Designing a minibinder for a SnoaL-like protein

The starting design is a 63-residue minibinder that lays two helices and an N-terminal loop against its target, a SnoaL-like domain-containing protein from Pseudomonadota.

Target sequence: MKELTRKMVDAVGDAFNANDIDEVMQYFAPNAIFDHAVGTEEHGVRFQGADVIRGVFSGLFEKVDNVHWETLACGIVANKAYCEYRRTAKHKDGTTEEYLSVDILTFKDGMIVHKDTYYKQRNA

Starting design: GAYENVPTAELEALHRVVAQMLRDHQADMKRTGQNGPDWRGMEEIIANVLDVIEREKERRRRQ

Modelled complex:
């Protein structure tokens, strides 16, 4: 088993910040799970499988001029990375958003098997 | 596109899964009365996935 390193986590972040779906998806295991913050289940809406996850991020990258995750802090415990971000987005329709978020990324064999996302809701 | 290399049978299965996810989320919103920006935002995310799939299916029909 390959130990999780900060360089591996940073490479994932770089792929997302390139807004390049093919780079991003290189890091997801085929059976990976992406849990979002909203939903009736304790884990939120669950996007099961790399093919579903590809659609989620491809859709995002099509809607934005740019989306960026600025790493504020990152800690690694065993095969999990706890990453704190400032997420900013400029949408093609002229709207913008910025909020703080945390991803808990679980890795197996150098691949993400679980992305668990939490974020601050700023709608007021 | 995003699903260009996904075999047709898998693309059809994916379409059914995501369509059901959208219906489930919309039913949850109706049942719970949740219609705030976070719940509508999630509806949009799921709908966008479905749209990406449908555009690829349409592209293949034109070939």
């Amino acid at each position: 088993m390959k130990e999780l390193t900060r360089k591996m986590v940073d490479a994932v972040g770089d792929a997302f910040n390139a807004n390049d779906i093919d780079e991003v998806m290189q890091y997801f295991a085929p059976n990976a799970i992406f849990d979002h913050a909203v939903g009736t289940e304790e884990h939120g809406v669950r996007f099961q499988g790399a093919d579903v996850i590809r659609g989620v991020f491809s859709g995002l990258f099509e809607k934005v001029d740019n989306v960026h995750w600025e790493t504020l802090a990152c800690g690694i415990v065993a095969n999990k990375a706890y990453c704190e971000y400032r997420r900013t987005a400029k949408h093609k329709d002229g709207t913008t958003e910025e909020y703080l978020s945390v991803d808990i990324l679980t890795f197996k064999d150098g691949m993400i098997v679980h992305k668990d996302t939490y974020y601050k809701q700023r709608n007021a | 596109g995003a699903y260009e290399n996904v075999p047709t049978a898998e693309l059809e299965a994916l379409h059914r899964v995501v369509a059901q996810m959208l219906r489930d989320h919309q039913a949850d919103m109706k049942r719970t009365g949740q219609n705030g920006p976070d719940w509508r935002g999630m509806e949009e995310i799921i709908a966008n996935v479905l749209d990406v799939i449908e555009r690829e299916k349409e592209r293949r029909r034109r070939q």

The binder's loop sits beside the target helix bearing Asp51 and Gly55, while its helices reach across the target's Phe47 to the loop around Val38. All structures here are computed, and their effects on binding are predicted rather than measured. Each trial changes the parent sequence, meaning the best binder so far.

1. Problem: Binder Tyr3 rests on target Arg54 and Gly55 and hydrogen-bonds to the backbone of Asp51 and Gly55. What follows from changing tyrosine 3 to histidine? Solution: The modelled interface deteriorates sharply. His3 contacts Asp51 and keeps that backbone bond, but leaves Arg54 and Gly55, probably because its shorter side chain cannot span the site.

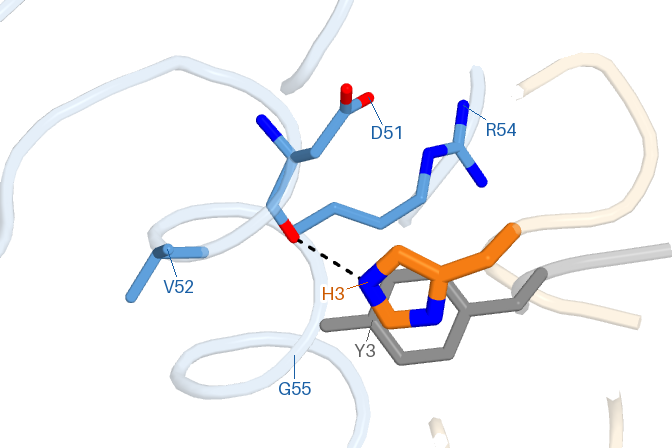
Tyrosine 3 (old, gray) to histidine (new, orange), with target Asp51, Arg54 and Gly55 in blue. Here and below, any dashes link polar atoms that lie close in one sampled model; some don't hold up in repeat predictions, and the text doesn't count them.

2. Problem: Binder Met42 nestles among target His36, Val38, Val45 and Phe47. What if we change methionine 42 to serine? Solution: The modelled interface holds about level, and Met42 stays. Ser42 hydrogen-bonds to His36 and the Val38 backbone, while binder Ile45 and Ile46 add packing nearby, which may offset the missing bulk.

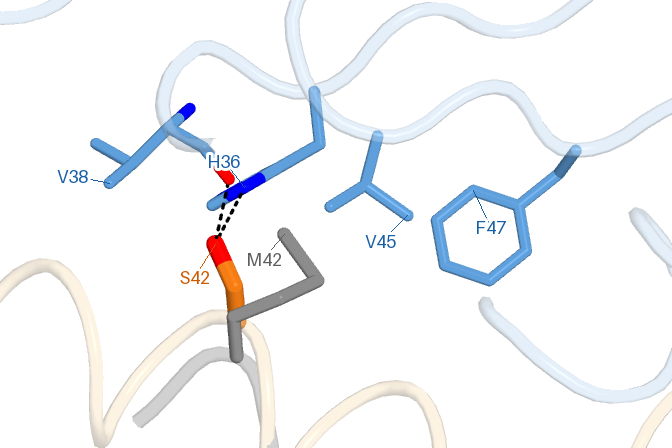
Methionine 42 to serine, among target His36, Val38, Val45 and Phe47.

3. Problem: Binder Tyr3 lies on target Arg54 and Gly55, while binder Asn48 grazes target Lys63. How do tyrosine 3 to arginine and asparagine 48 to tryptophan fare together? Solution: The modelled interface deteriorates greatly. Neither new side chain can be placed reliably, so contacts cannot explain the loss or divide the blame.

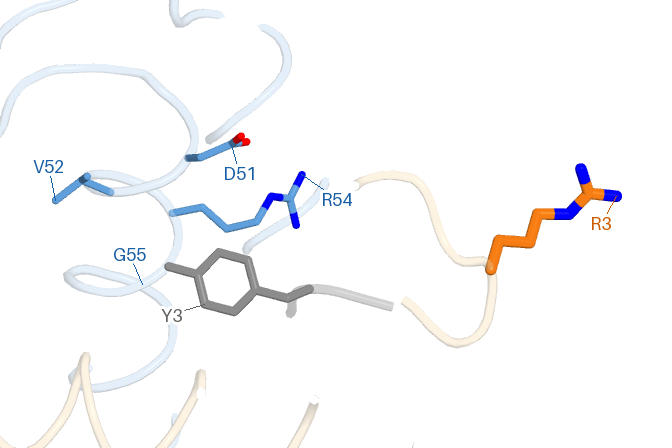
Tyrosine 3 to arginine, overlaid on the parent's pose beside target Asp51, Arg54 and Gly55.

4. Problem: Binder Met21 leans on target Phe47. What does changing methionine 21 to arginine do? Solution: It makes the modelled interface deteriorate severely. Arginine's placement is uncertain, but a charged group plausibly suits this aromatic patch less than nonpolar methionine does.

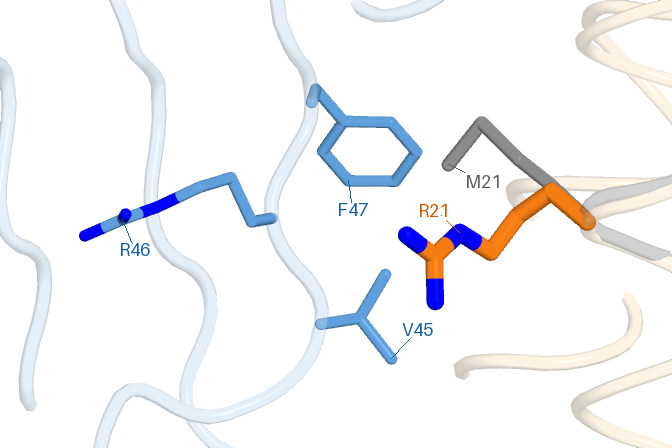
Methionine 21 to arginine, near target Val45, Arg46 and Phe47.

5. Problem: Binder Val52 only brushes target Gly55, Gly59 and Glu62. What comes of changing valine 52 to leucine? Solution: The modelled interface improves greatly, and Leu52 enters the parent sequence. It settles against target Gly55 and Ser58, suggesting that its extra reach closes a gap over the helix.

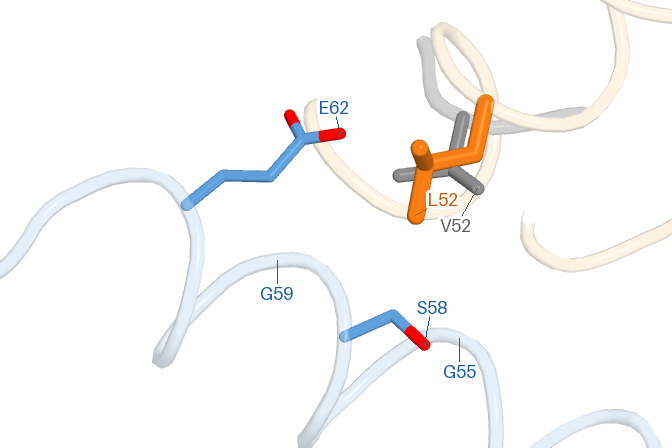
Valine 52 to leucine, facing target Gly55, Ser58, Gly59 and Glu62.

6. Problem: Binder Val49 sits against target Gly55 and Val56. What happens on changing valine 49 to phenylalanine? Solution: The modelled interface deteriorates sharply. The ring adds contact with the target's Val52, but binder Leu52 loses target Gly55. Bulk here may wedge the helices apart.

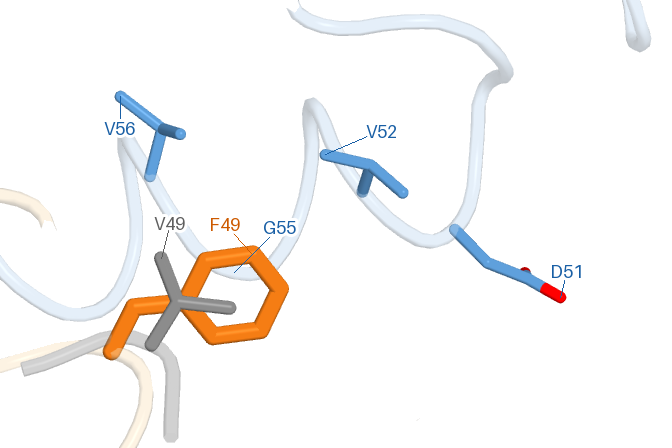
Valine 49 to phenylalanine, against target Val52, Gly55 and Val56.

7. Problem: In the binder's loop, Val6 scarcely reaches target Asp51. How does valine 6 to methionine compare? Solution: The modelled interface improves, so Met6 is carried forward. It lies against Asp51, probably because a longer, flexible chain can cover the distance.

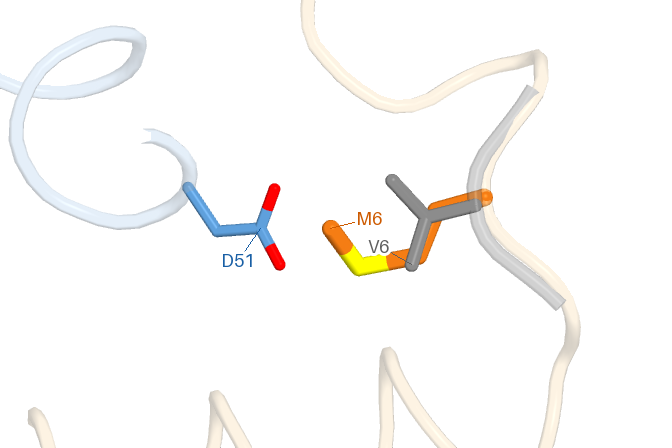
Valine 6 to methionine, beside target Asp51.

8. Problem: Binder Trp39 covers the target loop at Val38, Gly39 and Thr40. What if we change tryptophan 39 to valine? Solution: The modelled interface deteriorates heavily. Val39 merely skims Val38 and Thr40, and binder Asp38 loses its packing against target Gln121. This loop seems to need a broad side chain.

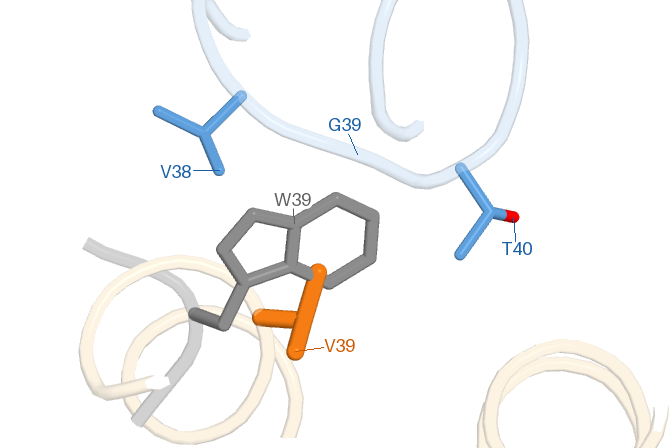
Tryptophan 39 to valine, over target Val38, Gly39 and Thr40.

9. Problem: Binder Met42 meets target His36, Val38, Val45 and Phe47, and binder Arg55 forms a salt bridge with target Glu62. What do methionine 42 to tyrosine and arginine 55 to glutamate do? Solution: Together they make the modelled interface deteriorate greatly. Tyr42 hydrogen-bonds to target His36, Tyr119 and the Ala37 backbone but leaves Phe47, while Glu55 finds no lasting partner. The lost bridge, the bulky ring or both could be responsible.

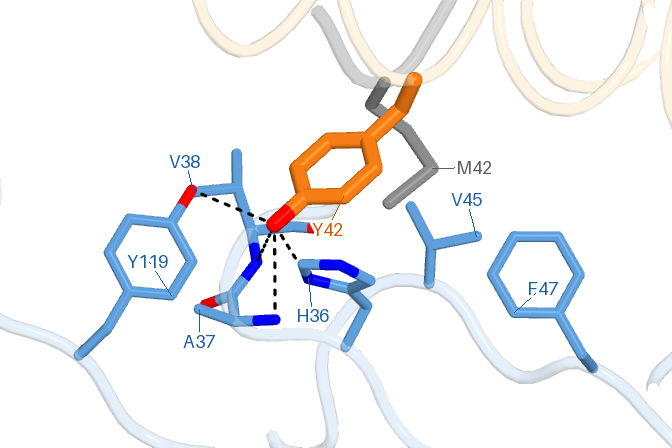
Methionine 42 to tyrosine, among target His36, Ala37, Phe47 and Tyr119.

10. Problem: Binder Val49 offers target Gly55 and Val56 a nonpolar surface. What is the effect of valine 49 to glutamine? Solution: The modelled interface deteriorates steeply. Gln49 keeps both contacts and hydrogen-bonds to the backbone of target Val52, which apparently does not repay fitting a longer, polar chain into close quarters.

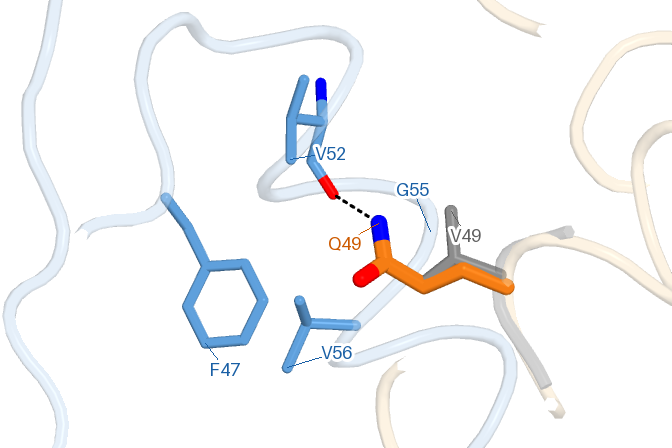
Valine 49 to glutamine, near target Val52, Gly55 and Val56.

11. Problem: Binder Ala2 now lightly touches target Arg54 and Ser58, while binder Tyr3 bonds to the target backbone at Asp51 and Gly55. What about alanine 2 to valine with tyrosine 3 to phenylalanine? Solution: The modelled interface deteriorates. Val2 rests on Arg54 and Ser58, but Phe3 loses both hydrogen bonds and most of its contact. The missing hydroxyl is the likely cause, though this pair does not isolate it.

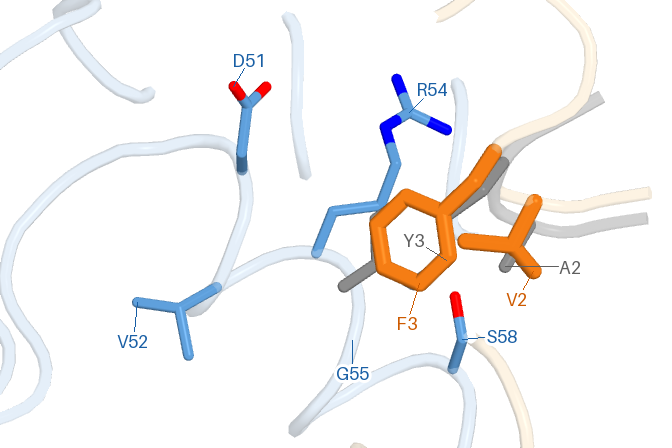
Alanine 2 to valine and tyrosine 3 to phenylalanine, along target Asp51, Arg54, Gly55 and Ser58.

12. Problem: Binder Glu10 lies near target Asp51, also negative, and binder Met42 contacts target His36, Val38, Val45 and Phe47. What follows from glutamate 10 to arginine with methionine 42 to leucine? Solution: The modelled interface improves, and both changes join the parent sequence. Arg10 forms a salt bridge with Asp51, Leu42 keeps methionine's partners, and binder Asp38 gains a hydrogen bond and packing with target Tyr119. Turning repulsion into attraction plausibly helps, but the credit belongs to the pair.

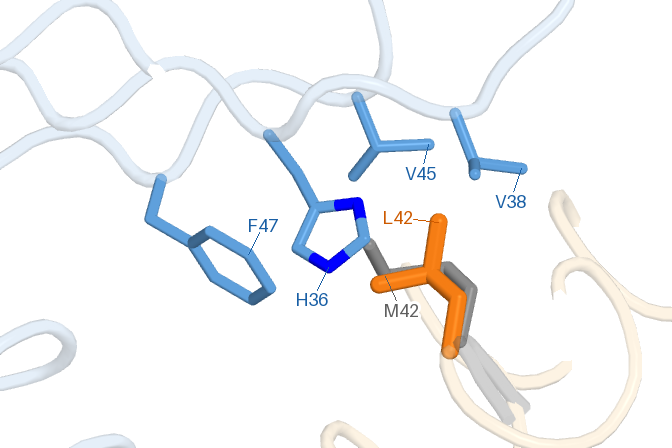
Methionine 42 to leucine, among target His36, Val38, Val45 and Phe47.

13. Problem: Binder Arg10 pairs with target Asp51, and binder Asp38 hydrogen-bonds to target Tyr119 and Gln121. How do arginine 10 to lysine and aspartate 38 to serine fare? Solution: The modelled interface is essentially unchanged, and the parent sequence stands. Lys10 preserves the salt bridge and Ser38 the hydrogen bonds, so each seems able to do the same job.

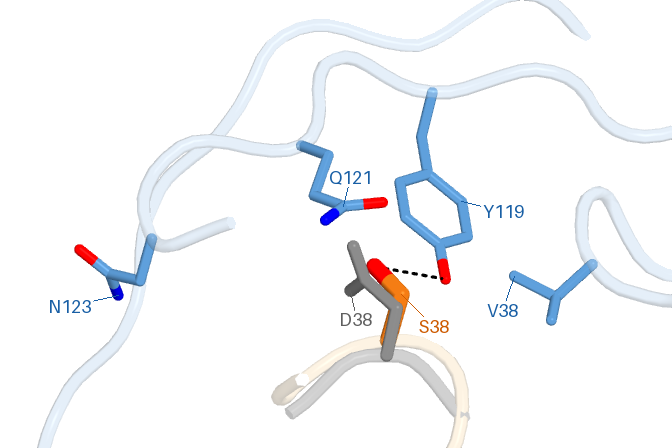
Aspartate 38 to serine, beside target Tyr119 and Gln121.

14. Problem: With binder Val49 still against target Gly55 and Val56, what does valine 49 to methionine bring? Solution: The modelled interface deteriorates. Met49 keeps those partners and also reaches the target's Phe47 and Val52, so the contacts alone do not explain it. Crowding would fit all three larger replacements.

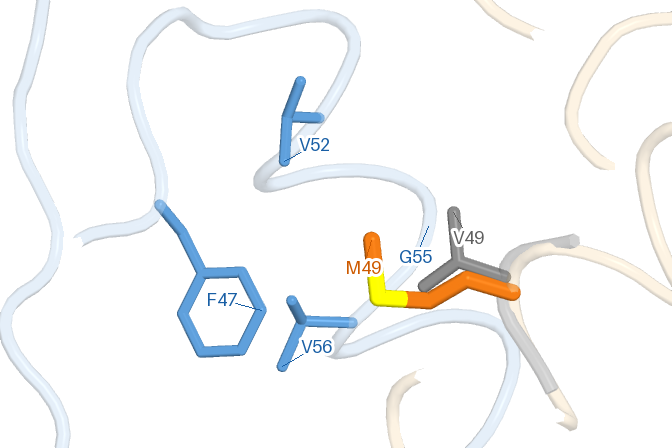
Valine 49 to methionine, against target Phe47, Val52, Gly55 and Val56.

15. Problem: Binder Asp28 touches target Thr40 and hydrogen-bonds to it. What if we change aspartate 28 to tyrosine? Solution: Here the modelled interface deteriorates. Tyr28 still touches Thr40 but loses the bond, suggesting that the polar pairing matters.

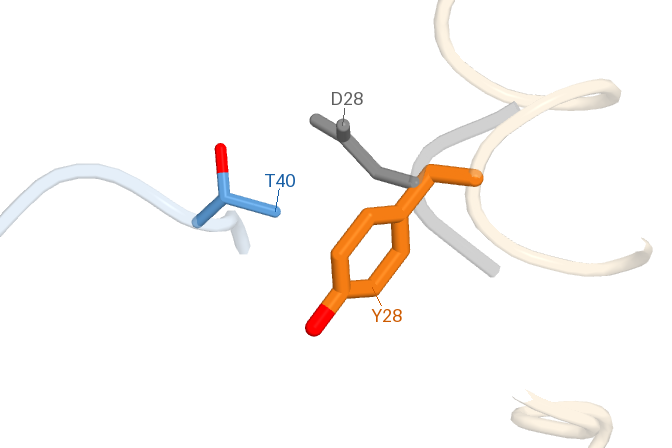
Aspartate 28 to tyrosine, next to target Thr40.

16. Problem: Binder Asp38 engages target Tyr119 and Gln121, and binder Leu52 covers target Gly55 and Ser58. What comes of aspartate 38 to serine with leucine 52 to isoleucine? Solution: The modelled interface stays much the same, and neither change is kept. Ser38 holds only Gln121, while Ile52 shifts to target Ser58 and Glu62. Both may be tolerated, or their effects may cancel.

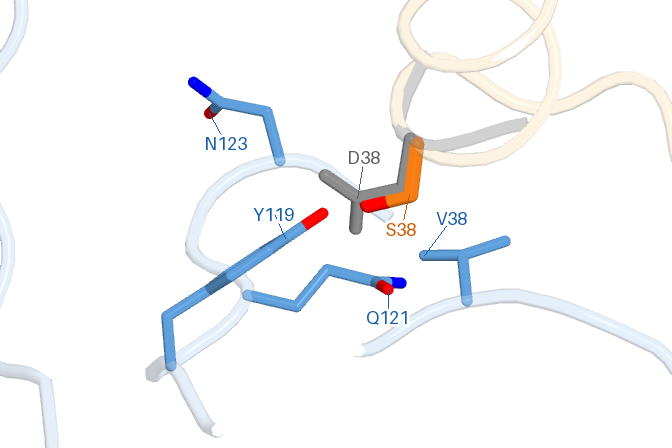
Aspartate 38 to serine, near target Val38, Tyr119, Gln121 and Asn123.

The best design is that of trial 12, carrying Met6, Arg10, Leu42 and Leu52. Its modelled interface improves greatly on the start and is predicted with confidence.

Final design: GAYENMPTARLEALHRVVAQMLRDHQADMKRTGQNGPDWRGLEEIIANVLDLIEREKERRRRQ

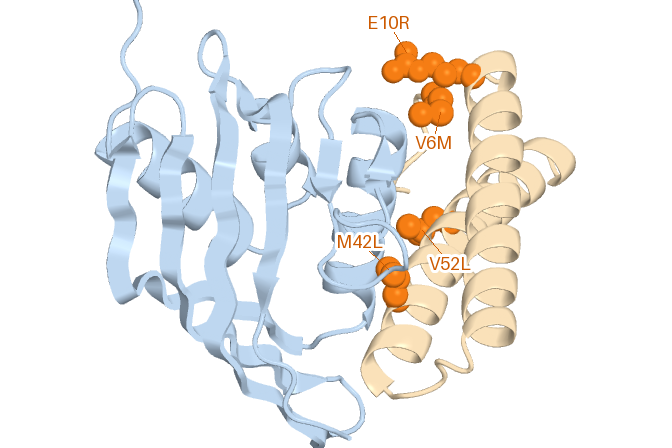
The final complex, with the target pale blue, the binder pale orange and the changed side chains as orange spheres.

What does this target want from a binder? Along its helix, the predictions favor binder Tyr3 for backbone hydrogen bonds, compact Val49, and a leucine-sized side chain at position 52. They favor binder Met6 and a positive residue at 10 beside target Asp51, and the best design retains Arg55 opposite target Glu62.

Elsewhere they favor nonpolar Met21 on target Phe47, broad Trp39 over the target loop, and Asp28 bonded to target Thr40. Binder position 42 appears to accept methionine, leucine or serine, and 38 a small hydrogen-bonding residue. The predictions argue against replacing Tyr3, putting arginine at 21, shrinking 39, giving up the hydrogen bond at 28, or enlarging 49, even when the larger residue makes more contacts.